Target, a restriction endonuclease type IV Mrr domain-containing protein from a Candidatus Bathyarchaeota archaeon: MSIRRSRTQPYEKGRGFEYKVKRHLEGVGYTVFRSGGSRGPADLVAIKRDEVLLIQCRLHGYLNPKRRERLRVLAGNLGARAILAYREGRRLTLEVIWGGGGGGGR

Starting binder, a nanobody: QVQLVESGGGLVQPGGSLRLSCVASGFTISNSIINWFRQAPGKEREFVAGVIVSVGSTYYADSVKGRFTVSRDDAKNTVYLQMNSLKPEDTGVYYCKRFKSLYGPSLWGQGTQVTVSS

Predicted complex (target, then binder):
Amino acid sequence: MSIRRSRTQPYEKGRGFEYKVKRHLEGVGYTVFRSGGSRGPADLVAIKRDEVLLIQCRLHGYLNPKRRERLRVLAGNLGARAILAYREGRRLTLEVIWGGGGGGGR
Amino acid sequence: QVQLVESGGGLVQPGGSLRLSCVASGFTISNSIINWFRQAPGKEREFVAGVIVSVGSTYYADSVKGRFTVSRDDAKNTVYLQMNSLKPEDTGVYYCKRFKSLYGPSLWGQGTQVTVSS
Repeated sequence: MSIRRSRTQPYEKGRGFEYKVKRHLEGVGYTVFRSGGSRGPADLVAIKRDEVLLIQCRLHGYLNPKRRERLRVLAGNLGARAILAYREGRRLTLEVIWGGGGGGGR
Repeated sequence: QVQLVESGGGLVQPGGSLRLSCVASGFTISNSIINWFRQAPGKEREFVAGVIVSVGSTYYADSVKGRFTVSRDDAKNTVYLQMNSLKPEDTGVYYCKRFKSLYGPSLWGQGTQVTVSS
């Protein structure tokens, strides 16, 4: 068996990656919505009965500092968790930008 | 006192329409995520639709997409659910919910009954 790490997967662009993240989160029990264009608070909103995630998807892991801060502030105001989803090698990584928990922020 | 109060439920024929209201007291909806859930007898509450009020983003369960619309009136501190083309399977108690935030714990309304019956 041969597993080769590709530097990038050229057909896995932004929309394809968002869908993969969406399916992953659905597999662990979230109801997940794509924001449907440029106006949403994040690329995905994931909902459980008592939890909301705001997820920005960046295949290569970069979210510029201004956008990162805007997501953090929005999540903090809403009581949501802010997540950056990216691929590192073959792994999907969900980085918590903001946890939403009492006293844990900063 | 902090609360959500739903109204506008009722008995309606299939194909009919209803508009539900969720009026907030003790906090301003502008900083909230407000969702509608519904519960049929013997079933768990299920997500129907919602809005992230500060940015105006709305989202819908597949079963209601195209038939239901969420809107709001900031001056009345109210979120609405317009329900069109109602089906018997839309029957249930409809609840609005505010998610936990910096402004307080999660909060449910008391619910309003919607019955779609021929």

The site on the target is a hydrophobic patch formed by strand residues F33, V45, I47 and V52 and helix residues L74 and L78, bordered by a loop carrying R49 and D50. The binder covers it with I33, F47, I52, Y59 and F99, while its K97 forms a salt bridge with target D50. Numbering is sequential along each chain and follows no antibody scheme. All structures and changes in binding described here come from computation, not experiment.

## Mutant 1

What does I52→L/S54→M/S57→V do in CDR2?

Result: It is predicted to be harmless but no better, so the starting design remains the running best. Binder M54 gains contact with target L74, while L52 loses the close fit of isoleucine against target P41 and L78. Gain and loss may cancel.

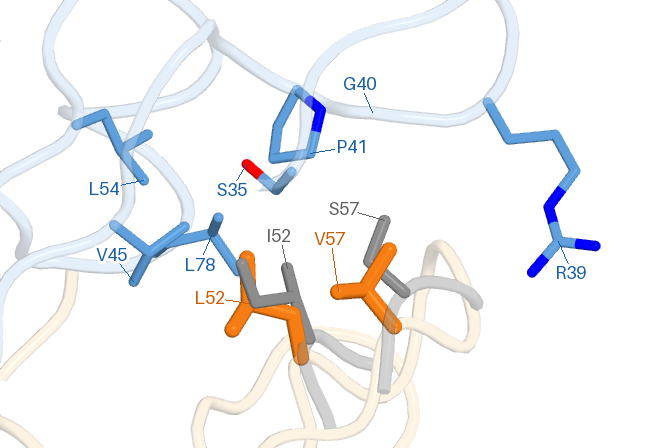
I52→L/S57→V near target P41, L54 and L78, with old side chains gray, new ones orange and target residues blue. Dashes in these pictures mark polar contacts in a single prediction; a bond that most other predictions lack is treated as absent in the text.

## Mutant 2

How do three added positive charges, S32→R/N35→R/S54→K, affect binding?

Result: The mutant is predicted to bind more weakly and is dropped. The original small CDR1 and CDR2 residues graze target I47, L74 and L78. The mutant cannot be placed reliably, but long charged side chains plausibly suit those hydrophobic neighbors poorly.

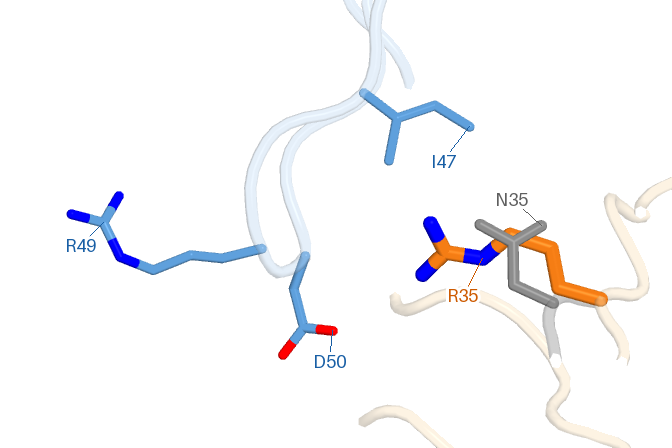
N35→R near target I47, R49 and D50.

## Mutant 3

What about Y59→R alone, in CDR2?

Result: This replacement is computed to be unfavorable and is not kept. The binder's tyrosine rests on target F33 and I47, whereas arginine yields no dependable binding geometry. Trading an aromatic ring for a charge probably sacrifices that hydrophobic fit.

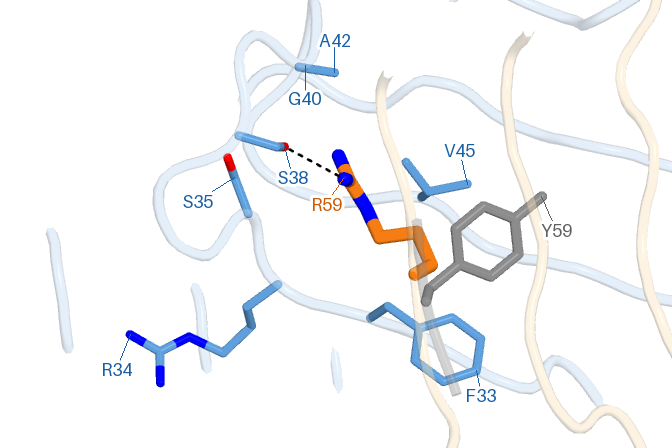
Y59→R near target F33, S35 and V45.

## Mutant 4

How does a mix of charges in CDR2 and CDR3, I52→D/S57→R/S101→E, fare?

Result: It underperforms in silico, and the starting design stays. Its position on the target is uncertain. Aspartate seems a poor substitute for binder I52 against nonpolar target P41 and L78, though any of the three replacements could contribute.

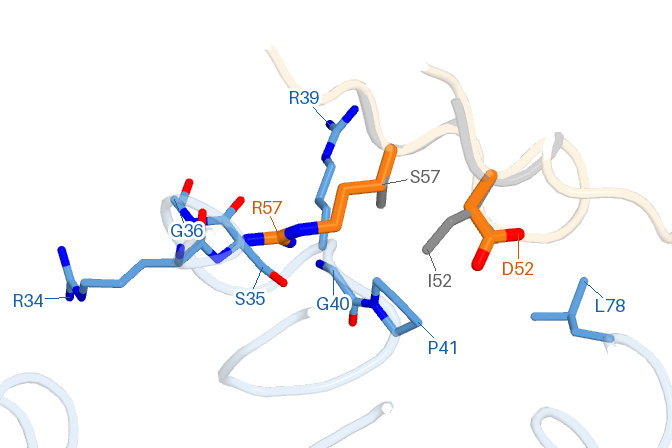
I52→D/S57→R laid onto the earlier design's pose, near target R39, P41 and L78.

## Mutant 5

What follows from Y59→F/S101→N/L102→K?

Result: The combination is predicted to be helpful and becomes the running best. Binder F59 stays on target F33 and exchanges target I47 for V45. In CDR3, N101 settles against target L78, and K102 hydrogen-bonds to target N77 where leucine lay against G76. The helix end may welcome these polar groups, but no replacement is isolated.

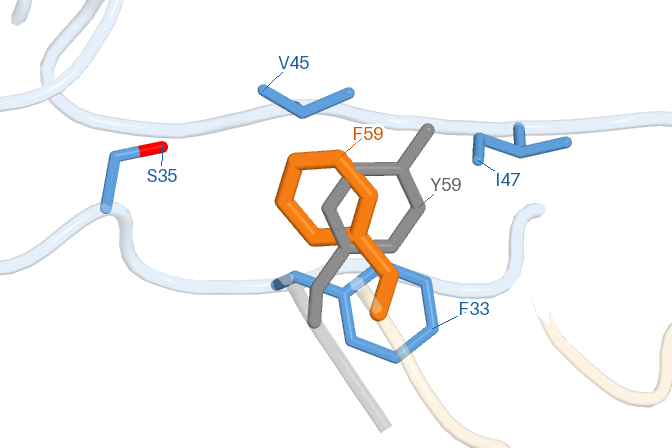
Y59→F near target F33, V45 and I47.

## Mutant 6

Does S54→I in CDR2 change anything?

Result: Predicted binding is about the same, and serine is retained. A glancing contact with target L78 gives way to one with L74, so the larger side chain apparently buries little extra surface.

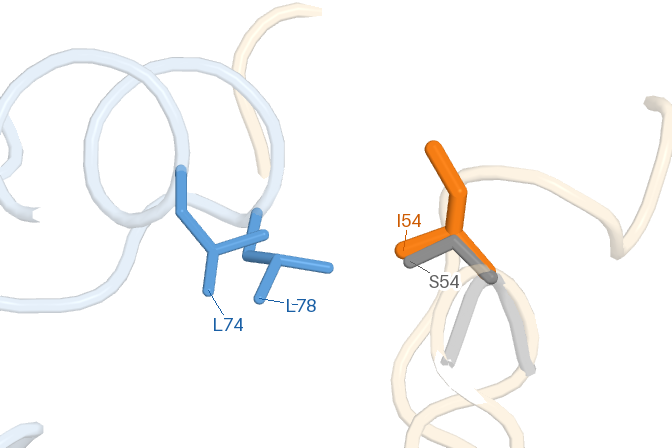
S54→I beside target L74 and L78.

## Mutant 7

What is the effect of N35→F in CDR1?

Result: It is predicted to stabilize the complex and joins the running best. Asparagine only brushes target I47, while phenylalanine lies against both F33 and I47, probably filling space over the hydrophobic strands. Elsewhere, binder S106 gains a hydrogen bond to target D50, and binder F37 and F99 lose contact with target R49.

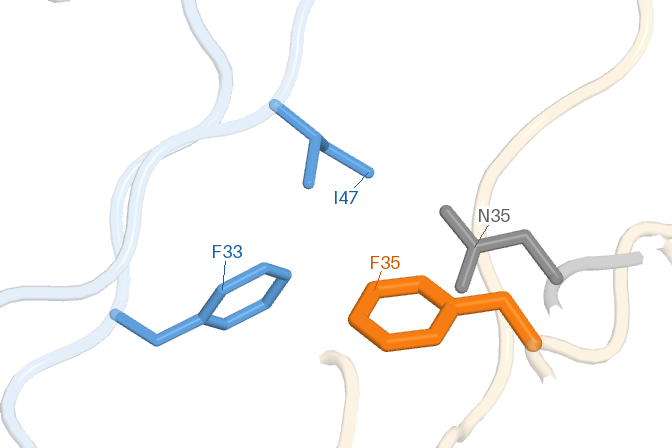
N35→F beside target F33 and I47.

## Mutant 8

How does S57→R/F99→L/N101→Q compare with the running best?

Result: It is predicted to bind far more weakly and is discarded. In CDR3, F99 spans target I47, D50 and V52, but leucine meets V52 and A80 instead. Binder R57 moves a hydrogen bond from the backbone of target R39 to that of R34, and binder Q101 stays peripheral. Losing the broad ring is a plausible cause.

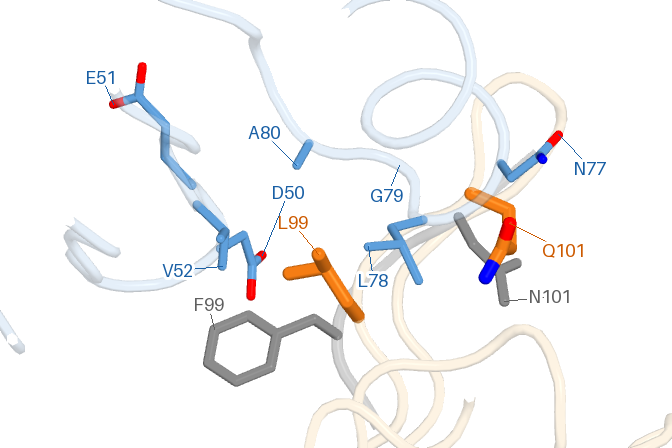
F99→L/N101→Q near target D50, V52, L78 and A80.

## Mutant 9

What happens with I33→T/F59→I/S106→G, one replacement in each CDR?

Result: The set is computed to be highly unfavorable and is left behind. Binder T33 loses target V52, binder I59 loses target V45, and glycine cannot supply the serine side chain's hydrogen bond to target D50. The binder also shifts, breaking the bond from its K97 to the backbone of target R49. The smaller side chains may leave the patch underfilled.

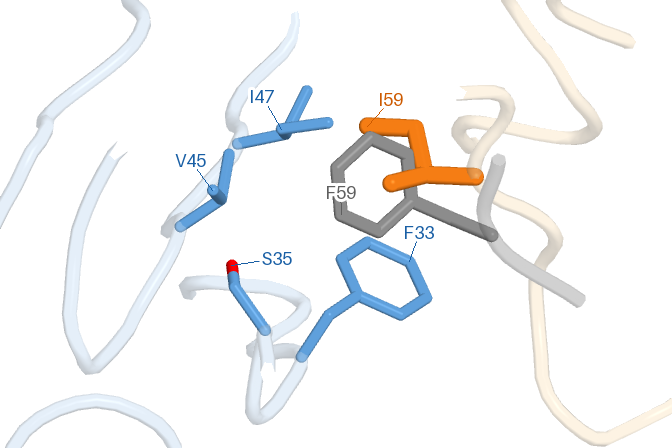
F59→I near target F33, V45 and I47.

## Mutant 10

Where does I33→D/S54→F/F59→D lead?

Result: It is predicted to destabilize the complex severely, so the running best stands. Binder F54 gains contact with target L74, but the aspartates give up target V52 and V45, and the binder moves. Burying carboxylates against hydrophobic strands likely costs more than the new ring returns.

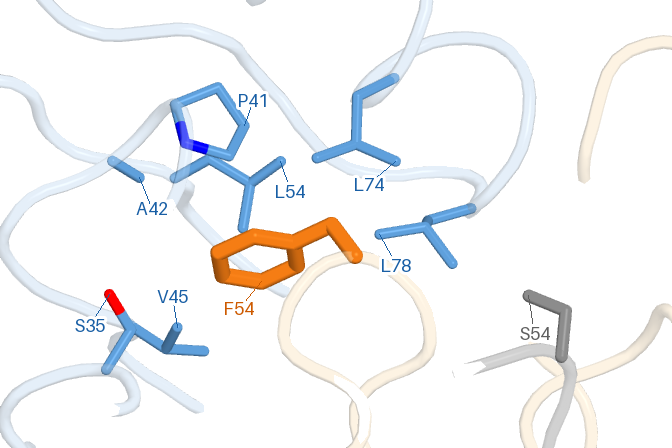
S54→F near target P41, L74 and L78, with the old binder laid onto the new pose.

## Mutant 11

What comes of S32→H/N101→V/K102→R?

Result: The mutant underperforms in silico and is set aside. All three binder positions only skim the target's helix end in this comparison, and R102 holds no lasting contact. The cost may be indirect: binder I33 loses target V52, binder I52 loses target L78, and binder K97 loses its hydrogen bond to target R49.

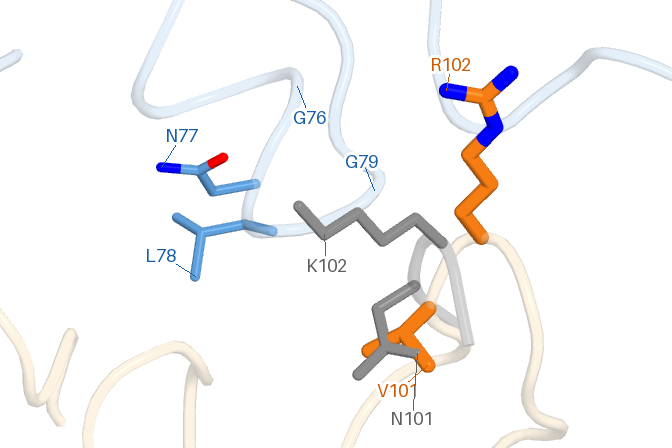
N101→V/K102→R near target G76, N77, L78 and G79.

## Mutant 12

Does N31→L in CDR1 alter binding?

Result: It is predicted to be neutral and is not adopted. Both side chains merely graze target N77 and L78, probably too lightly for their polarity to matter.

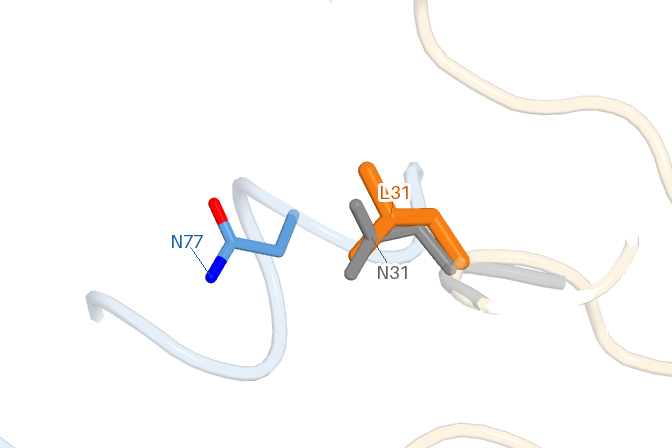
N31→L beside target N77.

## Mutant 13

How does F35→N/N101→T/K102→I perform?

Result: It is predicted to be very harmful and goes no further. Restoring binder N35 removes the ring from target F33 and I47, and binder S106 loses its hydrogen bond to target D50. The two CDR3 positions remain in light contact, which points to the reversion as the likely cause.

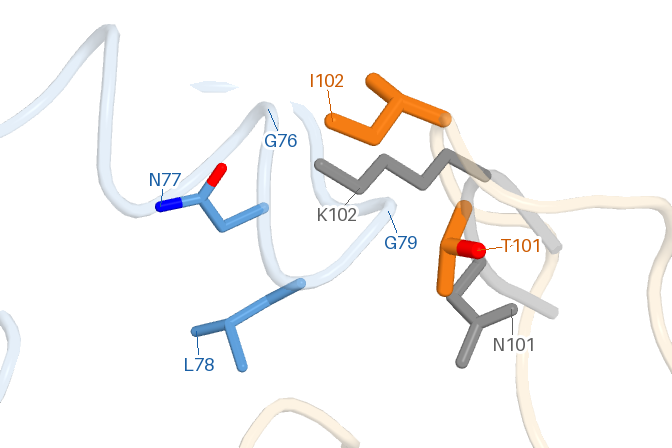
N101→T/K102→I near target G76, N77, L78 and G79.

## Mutant 14

And the same reversion within S32→F/F35→N/V53→T?

Result: This mutant is predicted to bind much more weakly, so binder F35 stays. Neither F32 nor T53 of the binder engages the target steadily. Again the ring's contacts vanish, along with the one between binder F99 and target I47, suggesting that F35 also supports its neighbors.

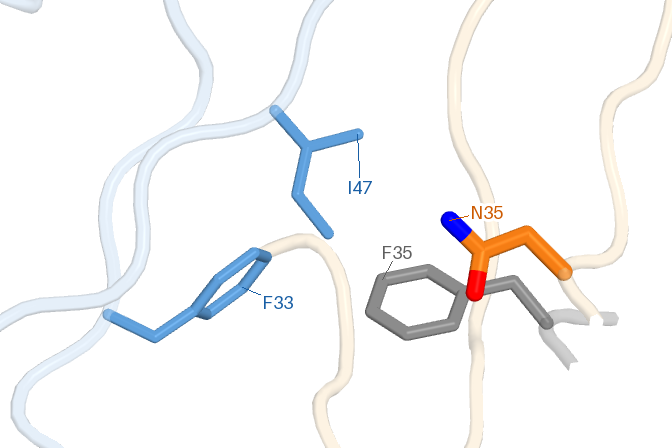
F35→N beside target F33 and I47.

## Mutant 15

What does G56→Q/F59→Y do in CDR2?

Result: The pair outperforms the running best in silico and is carried forward. Direct contacts do not explain why: binder Q56 has no stable partner, and tyrosine covers target F33 and V45 as phenylalanine does. Binder V55 newly meets target L74, so the loop may sit slightly differently.

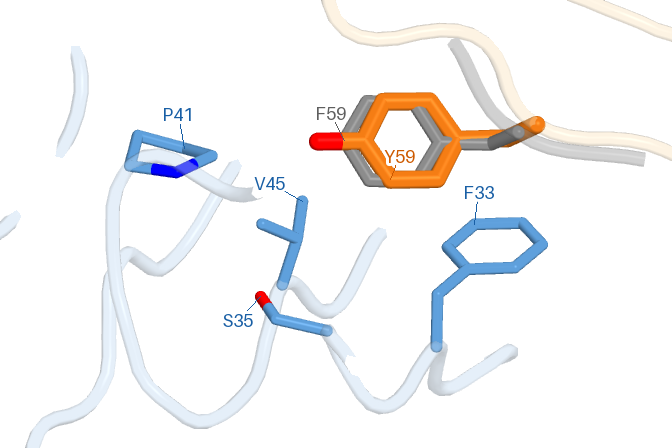
F59→Y near target F33, P41 and V45.

## Mutant 16

How does the complex respond to I33→V/N101→T/K102→P?

Result: The mutant is predicted to bind more tightly and becomes the running best. Binder P102 nestles against target N77, L78 and G79, a helix end that lysine only skims. Binder V33 keeps target V52 and L78, while binder T101 stays peripheral. Proline may steady CDR3, whose F99 and K100 gain contacts with target E51 and D50 respectively, though its share is not isolated.

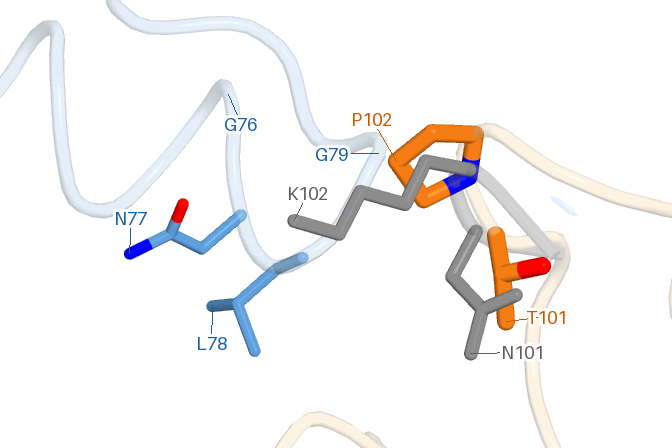
N101→T/K102→P near target N77, L78 and G79.

## Mutant 17

What is the outcome of I52→T/F99→L?

Result: The pair is computed to be strongly unfavorable and is rejected. Binder I52 normally lies against target V45 and L78, and binder F99 against target I47, D50, E51 and V52. No trustworthy arrangement emerges for the mutant, perhaps because two hydrophobic anchors shrink at once.

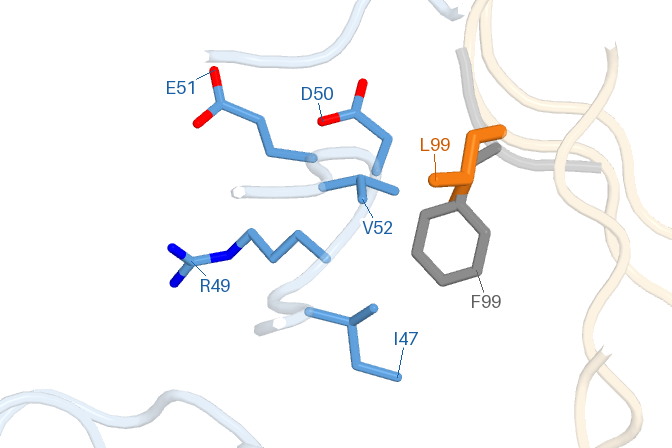
F99→L laid onto the earlier design's pose, near target I47, D50, E51 and V52.

## Mutant 18

How does S57→W/Y59→F/F99→N turn out?

Result: It underperforms by a wide margin in silico and is not kept. Binder W57 spreads over target S35, P41, V45 and their neighbors, and binder F59 adds target I47. Yet binder N99 retains only target V52, and binder V33, F35 and I52 each lose a partner. New CDR2 contacts apparently cannot offset a loosened core.

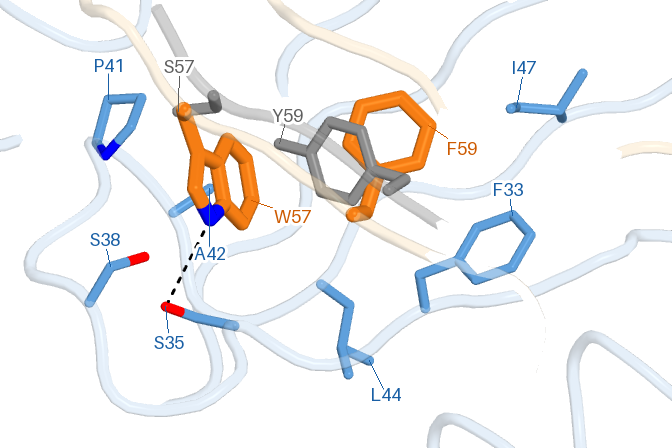
S57→W/Y59→F near target F33, S35, P41 and I47.

## Mutant 19

What does N31→K/F99→L/K100→R bring?

Result: It is predicted to destabilize the complex greatly, leaving the running best unchanged. Binder L99 keeps only target V52, binder R100 loses the backbone hydrogen bond to target D50, and binder K31 finds no steady partner. The whole binder shifts. Every mutant lacking F99 fares much worse, which implicates the ring, although it is never replaced alone.

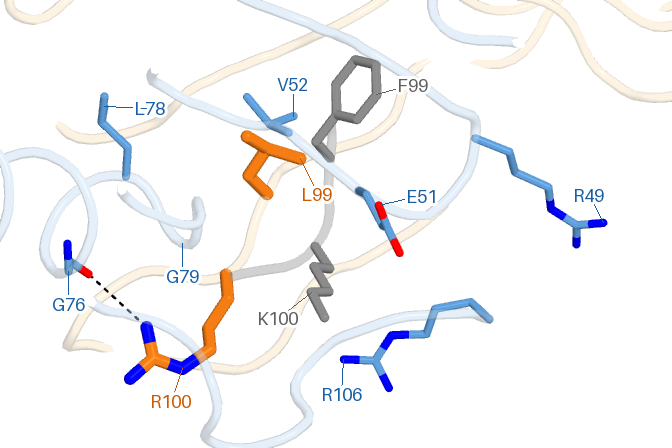
F99→L/K100→R near target E51, V52, L78 and G79.

## The final design

The overall best is mutant 16, which carries I33→V/N35→F/G56→Q/S101→T/L102→P relative to the start and is predicted to bind far more tightly than the starting design, with a confidently modelled interface.

Final sequence: QVQLVESGGGLVQPGGSLRLSCVASGFTISNSVIFWFRQAPGKEREFVAGVIVSVQSTYYADSVKGRFTVSRDDAKNTVYLQMNSLKPEDTGVYYCKRFKTPYGPSLWGQGTQVTVSS

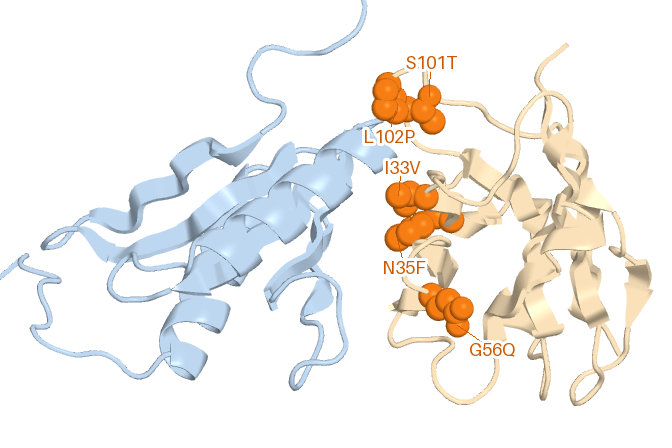
The whole final complex, with the target pale blue, the binder pale orange and side chains that differ from the start as orange spheres.

## What the target wants

The predictions favor aromatic rings over the target's hydrophobic strands: binder F35 on target F33 and I47, tyrosine or phenylalanine at binder position 59 on target F33 and V45, and binder F99 across target I47, V52 and the D50 loop. Single replacements support the rings at 35 and 59, while the case for 99 rests on combinations.

Around these, they favor aliphatic residues facing target L78, namely valine or isoleucine at binder position 33 and isoleucine at 52. The best design also sets its V55 against target P41 and L74 and its P102 against the helix end, while its K97 and K100 hydrogen-bond to the backbone of target R49 and D50.

The predictions disfavor mutants that put charged or small polar residues at binder positions 33, 35, 52, 59 or 99, or that trade the rings at 59 or 99 for aliphatic side chains. Extra hydrophobic bulk at binder positions 31 and 54 brings no computed gain.